# Antibody Fv variants against a DUF2007 domain-containing protein

Target, a DUF2007 domain-containing protein from a hydrothermal vent metagenome: MTKSPLFNILNSIMATRIRYIDLYSLSDDVDANIIENLLEDSDIPCLVNKFKMTSDGLDRTLPGDKDILVEEDQVEYARQVITDAIEQGLIKNGHFKA

Starting Fv, numbered sequentially along each chain: VH: EVQLVESGGGLVQPGGSLRLSCAASGFTSKILIIHWVRQAPGKGLEWVGWIIVGYGRTDYADSVKGRFTISADTSKNTAYLQMNSLRAEDTAVYYCARIYLGLDYWGQGTLVTVSS VL: DIQMTQSPSSLSASVGDRVTITCRASQDIRNSLAWYQQKPGKAPKLLIYSASSLQSGVPSRFSGSGSGTDFTLTISSLQPEDFATYYCQQSFNSPWTFGQGTKVEIK

Predicted complex (target, then binder):
């Protein structure tokens, strides 16, 4: 009974969707970690999807591309962070998806 | 407090070697990228190279490739510039600087003089 | 390599003057251009990044403009502490390169 206010707060958070946009794709784990840390240092939350997708679904036995996803309202800022990293030579490979 | 402190400058003969240090402190970032920039007496600024601390990635100006090596000790947040086969034209004040949106933090520089 | 050409190499100005320094890149560098101030015996100080963004703590009399190949640093009303050498610098591609500098002297 006394946890009803907390439960309502948690439901409100769960009902508020934060849309993540698939922004950048690359194969190198080191580059992906560099990007993740650069975005975090810029206060940009990101998600990294690491599993290979095939026509039959997820294949955990094969290394796949890493997809970098960021919050919708930070896409342009994140694009600039990654673009600067590419231009400065900090990361080698990858391409924008959004 | 955020600081960059260079050390290790001095007088060296042509063909000699010298190692500079850049101690970084007070930085809370997960990525620390240190640049070396030099300035010959009475001249402008010249970029030398950079390192991503902890990742071992580097790049160099053509004028120093093969002679200079940038390294770092991640546990000490310290970058190093190993200078070999020194020439008179390497005489300069050597700065280290941190990159974020630009080179926003600079050390005070250390003088390297290459002379007989 | 991207060459950065500053103009003028030096200028003389009085306190209160509007000062304009230009920087030209040998190729399109978008907005990857920074401006630095350096006083004798001191390390450079970042003024402007991304061509037009004012660094924290820098007085608002400093402004940057331009994109592509042509860039301008403007000091709207020169102050005694602004007598220094100014450098532009591109961070578009390695190797990073600086302009040759512009010395601003008191008239």

All structures and binding outcomes here are predicted, and none has been measured.

## The VH loops and CDR-L3

The first variant changes VH Tyr55 to Asp and VH Tyr100 to Ile, and predicted affinity falls sharply. Tyr55 ordinarily rests against target Val30, Asn33 and Ile34 and hydrogen-bonds to Asn33 and Asn37, whereas Tyr100 only grazes the target. The variant has no reliable pose, but losing the Tyr55 ring seems the likelier cause.

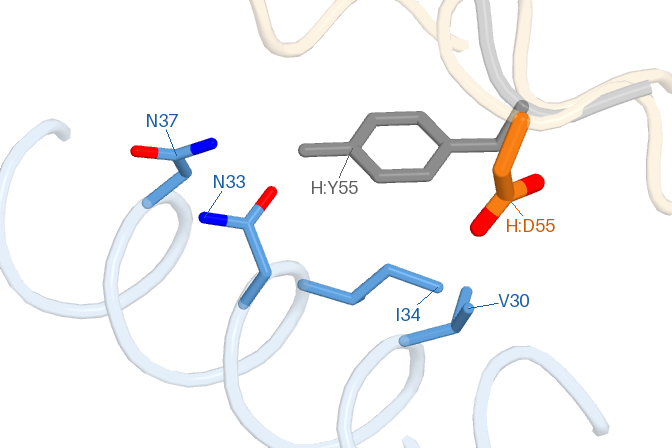
VH Tyr55 to Asp, overlaid on the earlier pose, with the old side chain gray, the new one orange and target Val30, Asn33, Ile34 and Asn37 blue. Dashes in these pictures mark polar contacts in a single prediction; the text follows the consensus of the predictions, so the two can differ.

Mutating VH Lys30 to Asn and VL Ser91 to Glu gives a variant predicted to bind much worse than the start. Its placement is uncertain. Asn cannot replace the lysine's salt bridge to target Glu40, and Glu91 adds negative charge near target Gln88, on an already acidic helix. Either could contribute.

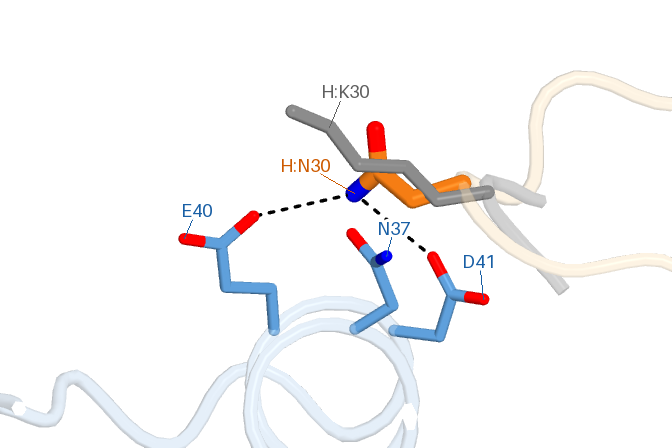
VH Lys30 to Asn, with target Asn37, Glu40 and Asp41.

With VH Tyr100 to Phe, VL Ser91 to Thr, VL Phe92 to Tyr and VL Asn93 to Ser, predicted affinity rises. Phe100 settles against target Asp41, and Thr91 gains a backbone hydrogen bond to target Gln88. VL positions 92 and 93 keep their contacts with target Glu87, although VL Arg30 loses its salt bridge there. The gains plausibly outweigh that loss, but no single mutation can be credited. All four carry forward as the current lead.

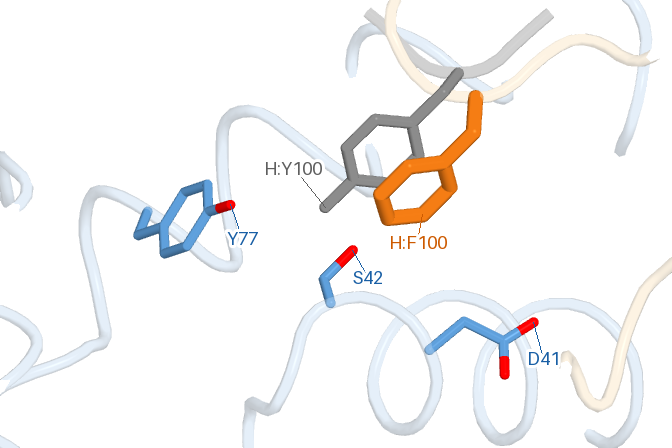
VH Tyr100 to Phe, with target Asp41, Ser42 and Tyr77.

The next variant combines VH Phe100 to Gly, VL Ser32 to Arg, VL Ser94 to Thr and VL Trp96 to Phe, and is predicted to bind far worse. No dependable complex emerges. Glycine removes the ring lying against target Asp41 and may loosen CDR-H3, though the VL mutations could also matter.

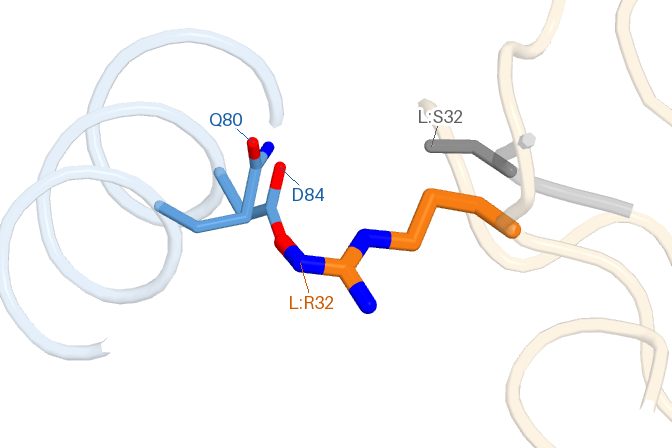
VL Ser32 to Arg, with target Gln80 and Asp84.

When VH Ile33 to Phe, VH Ile52 to Glu, VH Tyr55 to Asp and VL Thr91 to Ile are made together, predicted affinity falls steeply. In the current lead, both VH isoleucines contact target Leu90. The variant's pose is unresolved, but added bulk and new carboxylates probably suit the nonpolar patch around target Ile34 and Leu90 poorly.

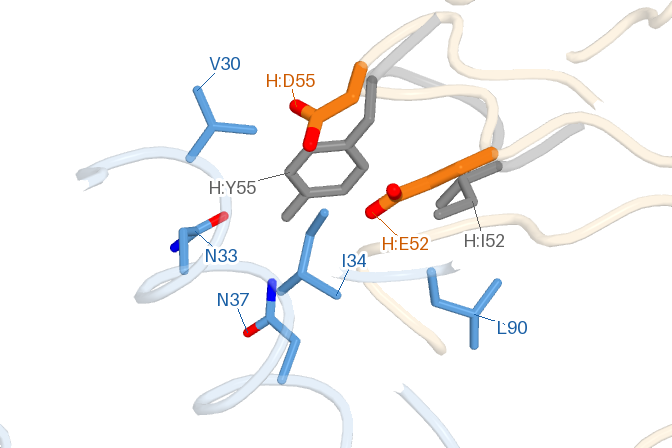
VH Tyr55 to Asp and Ile52 to Glu, overlaid on the earlier pose, with target Val30, Asn33, Ile34, Asn37 and Leu90.

A variant carrying VH Tyr55 to Asn, VH Phe100 to Tyr, VL Tyr92 to Phe and VL Ser93 to Thr is predicted to bind much worse. It cannot be placed with confidence. Tyr100 and Phe92 merely restore starting residues, so suspicion falls on Asn55, which is too small to cover target Val30 and Ile34 as tyrosine does.

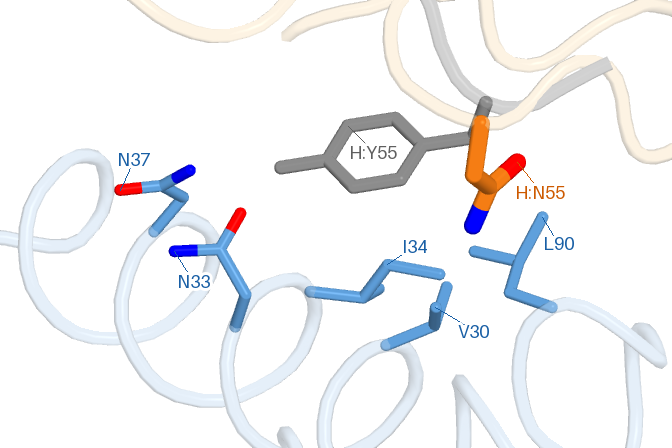
VH Tyr55 to Asn, overlaid on the earlier pose, with target Val30, Asn33, Ile34 and Asn37.

## Around target Gln88, Leu90 and Asp41

VL Trp96 to Val, made alone, raises predicted affinity. The tryptophan lies against target Gln88, while valine makes no lasting target contact, so the contacts do not explain the gain. A smaller residue may let neighboring loops settle more comfortably. Val96 joins the current lead.

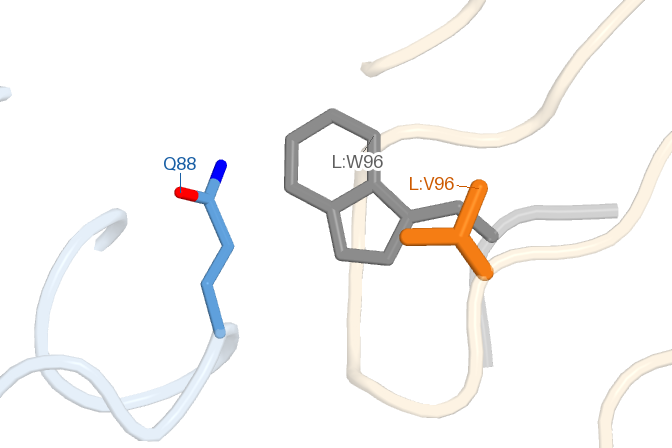
VL Trp96 to Val, with target Gln88.

With VH Ser29 to Glu and VH Ile52 to Val, the Fv is predicted to bind far worse. Glu29 presses against target Asp41, bringing like charges together, and VH Lys30 loses its packing there. The shorter Val52 only just reaches target Leu90. Repulsion and weaker hydrophobic contact may both play a part.

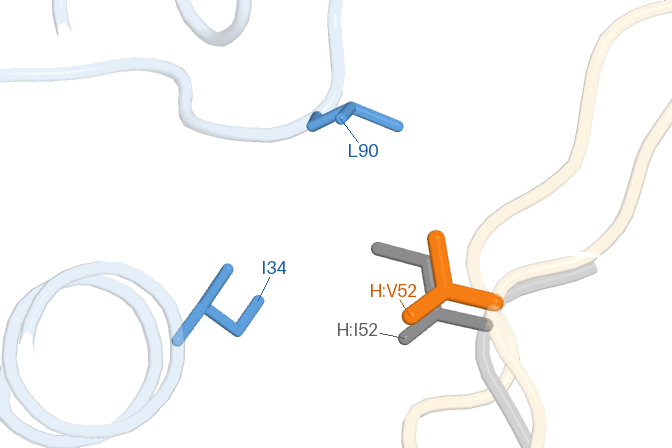
VH Ile52 to Val, with target Ile34 and Leu90.

Pairing VH Phe100 to Tyr with VL Thr91 to Gly lowers predicted affinity. Tyr100 only brushes target Asp41, as in the starting design, which suggests that the ring sits better without a hydroxyl. Gly91 keeps the backbone hydrogen bond to target Gln88, but its flexibility could carry a separate cost.

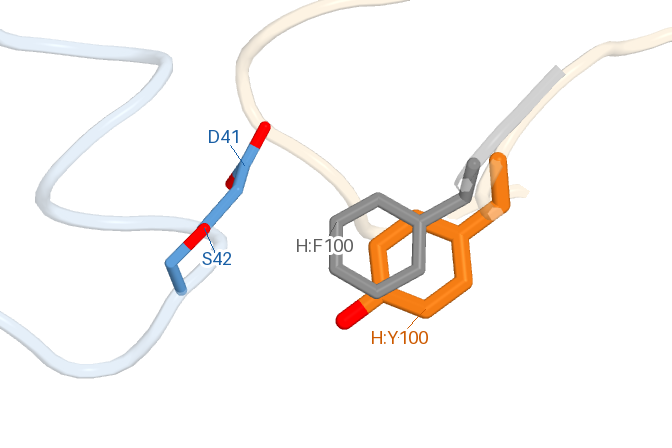
VH Phe100 to Tyr, with target Asp41 and Ser42.

After the single mutation VH Arg57 to Pro, predicted affinity falls greatly. Arginine forms a salt bridge with target Asp31, touches Ile34 and hydrogen-bonds to the Leu90 backbone. The variant yields no credible pose. Proline can supply neither polar interaction and may also distort CDR-H2.

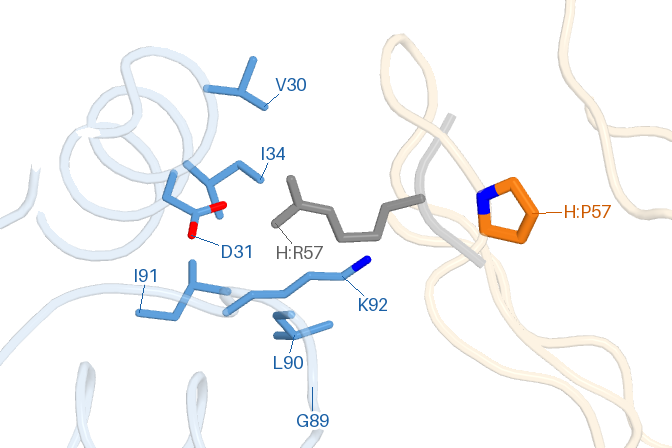
VH Arg57 to Pro, overlaid on the earlier pose, with target Asp31, Ile34, Leu90 and Lys92.

## The VL edge and the VH core

A variant with VL Ser32 to Lys and VL Tyr92 to Phe is predicted to bind better. Serine scarcely reaches target Asp84, whereas the longer, positive lysine forms a salt bridge with it. Either ring at VL position 92 lies against target Glu87. The new charge pair is the likelier explanation, although it is not tested alone. Both mutations enter the current lead.

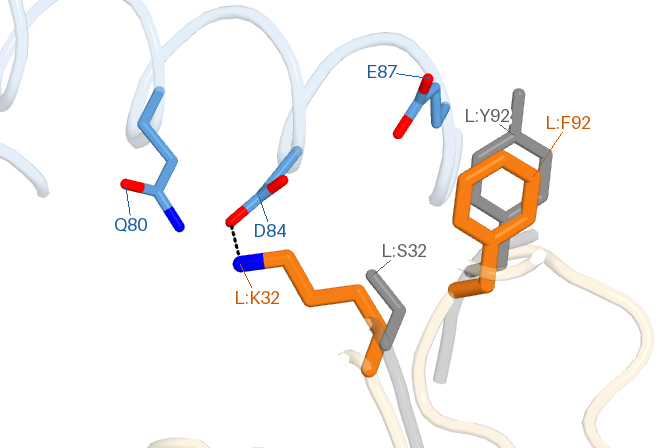
VL Ser32 to Lys and Tyr92 to Phe, with target Gln80, Asp84 and Glu87.

Changing only VH Tyr55 to Leu causes a large fall in predicted affinity. Leucine retains contact with target Ile34 but gives up the packing against Val30 and Asn33 and the hydrogen bonds to Asn33 and Asn37. VH Ile31 also loses contact with target Asn37. Hydrophobicity alone appears insufficient at a site that uses both a broad ring and a polar group.

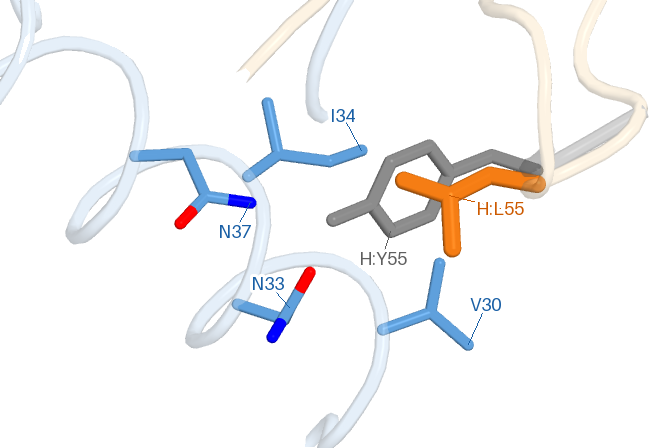
VH Tyr55 to Leu, with target Val30, Asn33, Ile34 and Asn37.

Combined with VH Ser29 to Gly, VH Trp50 to Phe and VL Ser93 to Arg, VH Tyr55 to Leu again gives a variant predicted to bind far worse. Arg93 gains a salt bridge to target Glu87, and contacts appear elsewhere, but VL Arg30 loses its own bridge to that residue. Phe50 keeps target Leu90 without reaching Gly89, Leu55 holds only target Ile34, and VH Phe100 loses its packing against target Asp41. The gains apparently cannot offset these losses.

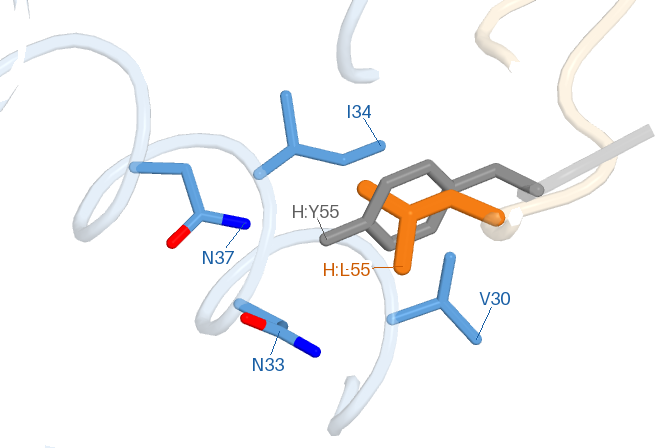
VH Tyr55 to Leu in the combined variant, with target Val30, Asn33, Ile34 and Asn37.

The next variant carries VH Ile31 to Leu, VH Ile52 to Val, VH Phe100 to Thr and VL Arg30 to Asn, and is predicted to bind worse. Leu31 drops target Ile34, Val52 loosens against Leu90, Thr100 leaves Asp41, and Asn30 forfeits salt bridges to target Asp84 and Glu87. VH Arg57 gains a bridge to target Asp28, while VH Tyr55 loses its hydrogen bond to target Asn33. The cost may be spread across several sites.

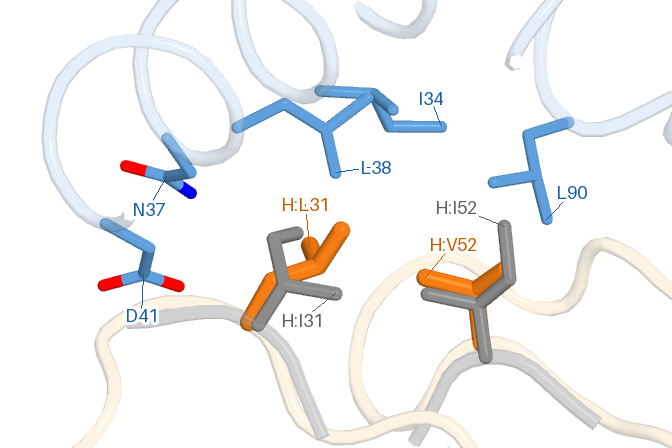
VH Ile31 to Leu and Ile52 to Val, with target Ile34, Asn37, Leu38, Asp41 and Leu90.

## CDR-H1, CDR-H2 and their surroundings

With VH Ile33 to Gly and VL Ser93 to Ala, predicted affinity falls sharply. No trustworthy pose remains. Ser93 only skims target Glu87 and Gln88, so removing the isoleucine side chain from target Leu90 is the more probable cause.

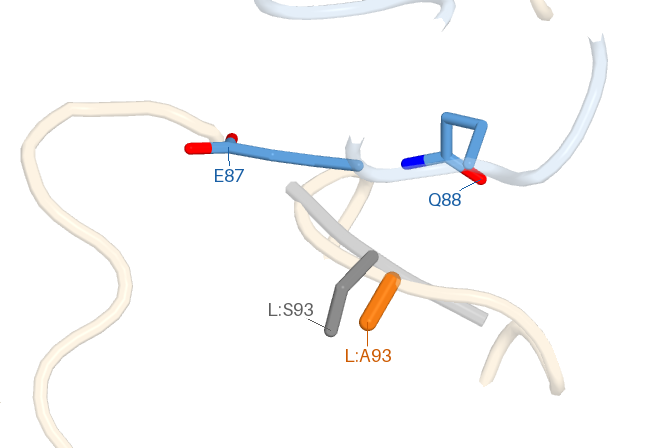
VL Ser93 to Ala, with target Glu87 and Gln88.

The VH Arg57 to Ile variant is predicted to bind much worse. Its orientation is uncertain. Isoleucine removes a positive charge near target Lys92, but cannot bridge to target Asp31 or donate a side-chain hydrogen bond to the Leu90 backbone. Since proline fares similarly, these polar interactions seem to matter more than the nearby like charge.

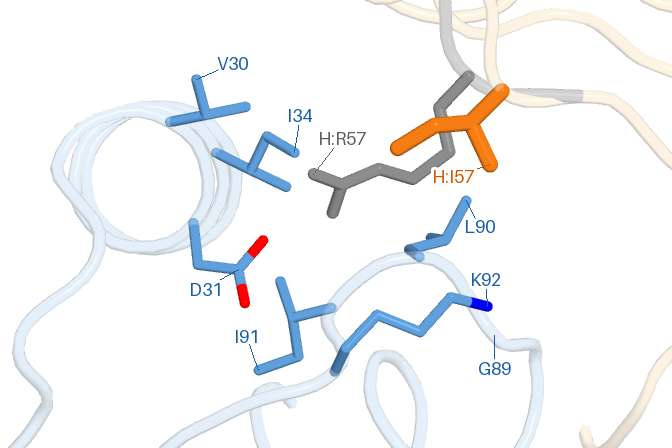
VH Arg57 to Ile, with target Asp31, Ile34, Leu90 and Lys92.

VH Ile52 to Ser, on its own, lowers predicted affinity steeply. The Fv adopts a different pose, in which serine touches and hydrogen-bonds to target Asp43 rather than meeting Leu90. The shift suggests that isoleucine's hydrophobic contact helps set the binding orientation.

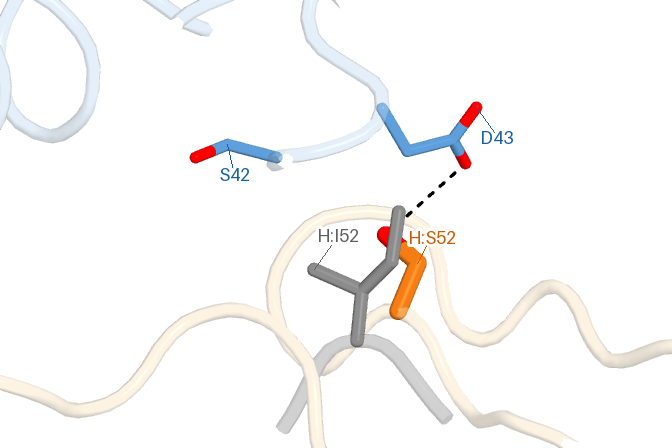
VH Ile52 to Ser, with the earlier binder overlaid on the new pose beside target Ser42 and Asp43.

Mutating VH Ser29 to Arg and VH Lys30 to Ala yields an Fv predicted to bind far worse. Arg29 reaches target Glu40 and hydrogen-bonds to its backbone, but Ala30 loses the lysine's contacts with target Asn37, Glu40 and Asp41. VH Ile31 also parts from target Ile34 and Asn37, and VH Tyr55 loses its bond to target Asn33. A neighboring positive charge does not appear to substitute for Lys30.

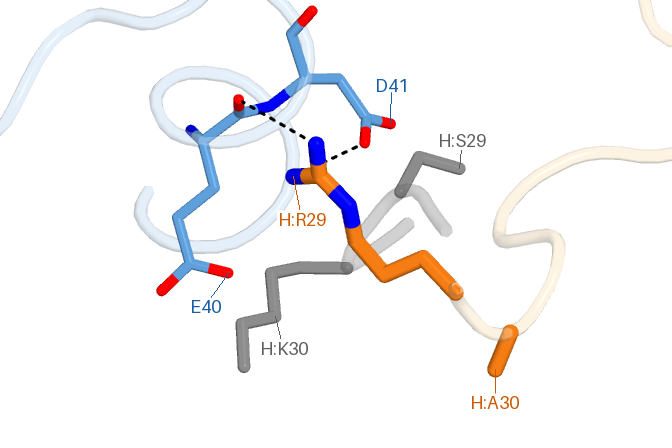
VH Ser29 to Arg and Lys30 to Ala, with the earlier binder overlaid on the new pose beside target Glu40 and Asp41.

## The interface as a whole

The best design carries VH Tyr100 to Phe, together with VL Ser32 to Lys, Ser91 to Thr, Asn93 to Ser and Trp96 to Val. VL position 92 is back to its original Phe. This Fv is predicted to bind far better than the start, with a confidently modelled interface.

Final Fv: VH: EVQLVESGGGLVQPGGSLRLSCAASGFTSKILIIHWVRQAPGKGLEWVGWIIVGYGRTDYADSVKGRFTISADTSKNTAYLQMNSLRAEDTAVYYCARIFLGLDYWGQGTLVTVSS VL: DIQMTQSPSSLSASVGDRVTITCRASQDIRNKLAWYQQKPGKAPKLLIYSASSLQSGVPSRFSGSGSGTDFTLTISSLQPEDFATYYCQQTFSSPVTFGQGTKVEIK

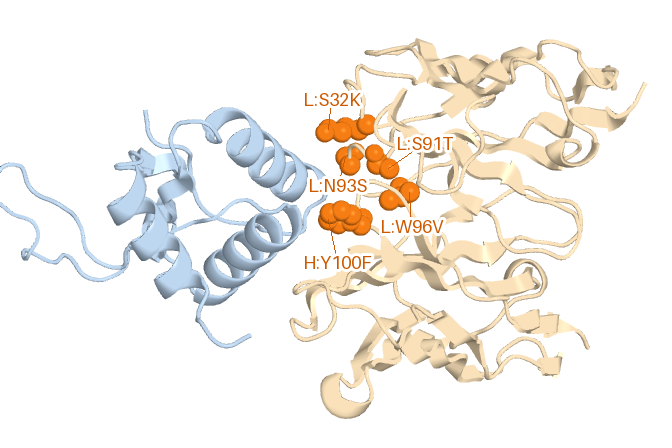
The final complex, with the target pale blue, the Fv pale orange and side chains that differ from the start as orange spheres.

The predictions favor a hydrophobic center flanked by well-placed positive charges. VH Ile33, Trp50 and Ile52 surround target Leu90, VH Ile31 covers target Ile34 and Leu38, and VH Tyr55 provides both ring packing and hydrogen bonds around target Asn33 and Asn37. At the edges, VH Lys30 lies along target Glu40 and Asp41, VH Arg57 pairs with target Asp31, and VL Arg30 and Lys32 meet the helix bearing target Asp84 and Glu87. The favored combination also has Phe at VH 100, a ring at VL 92, Thr at VL 91 and the smaller Val at VL 96.

The predictions argue against replacing VH Tyr55 or Arg57, shrinking or polarizing the side chains around target Leu90, shortening VH Lys30, and placing acidic residues against this acidic surface. New peripheral contacts are unlikely to compensate for a weakened VH core.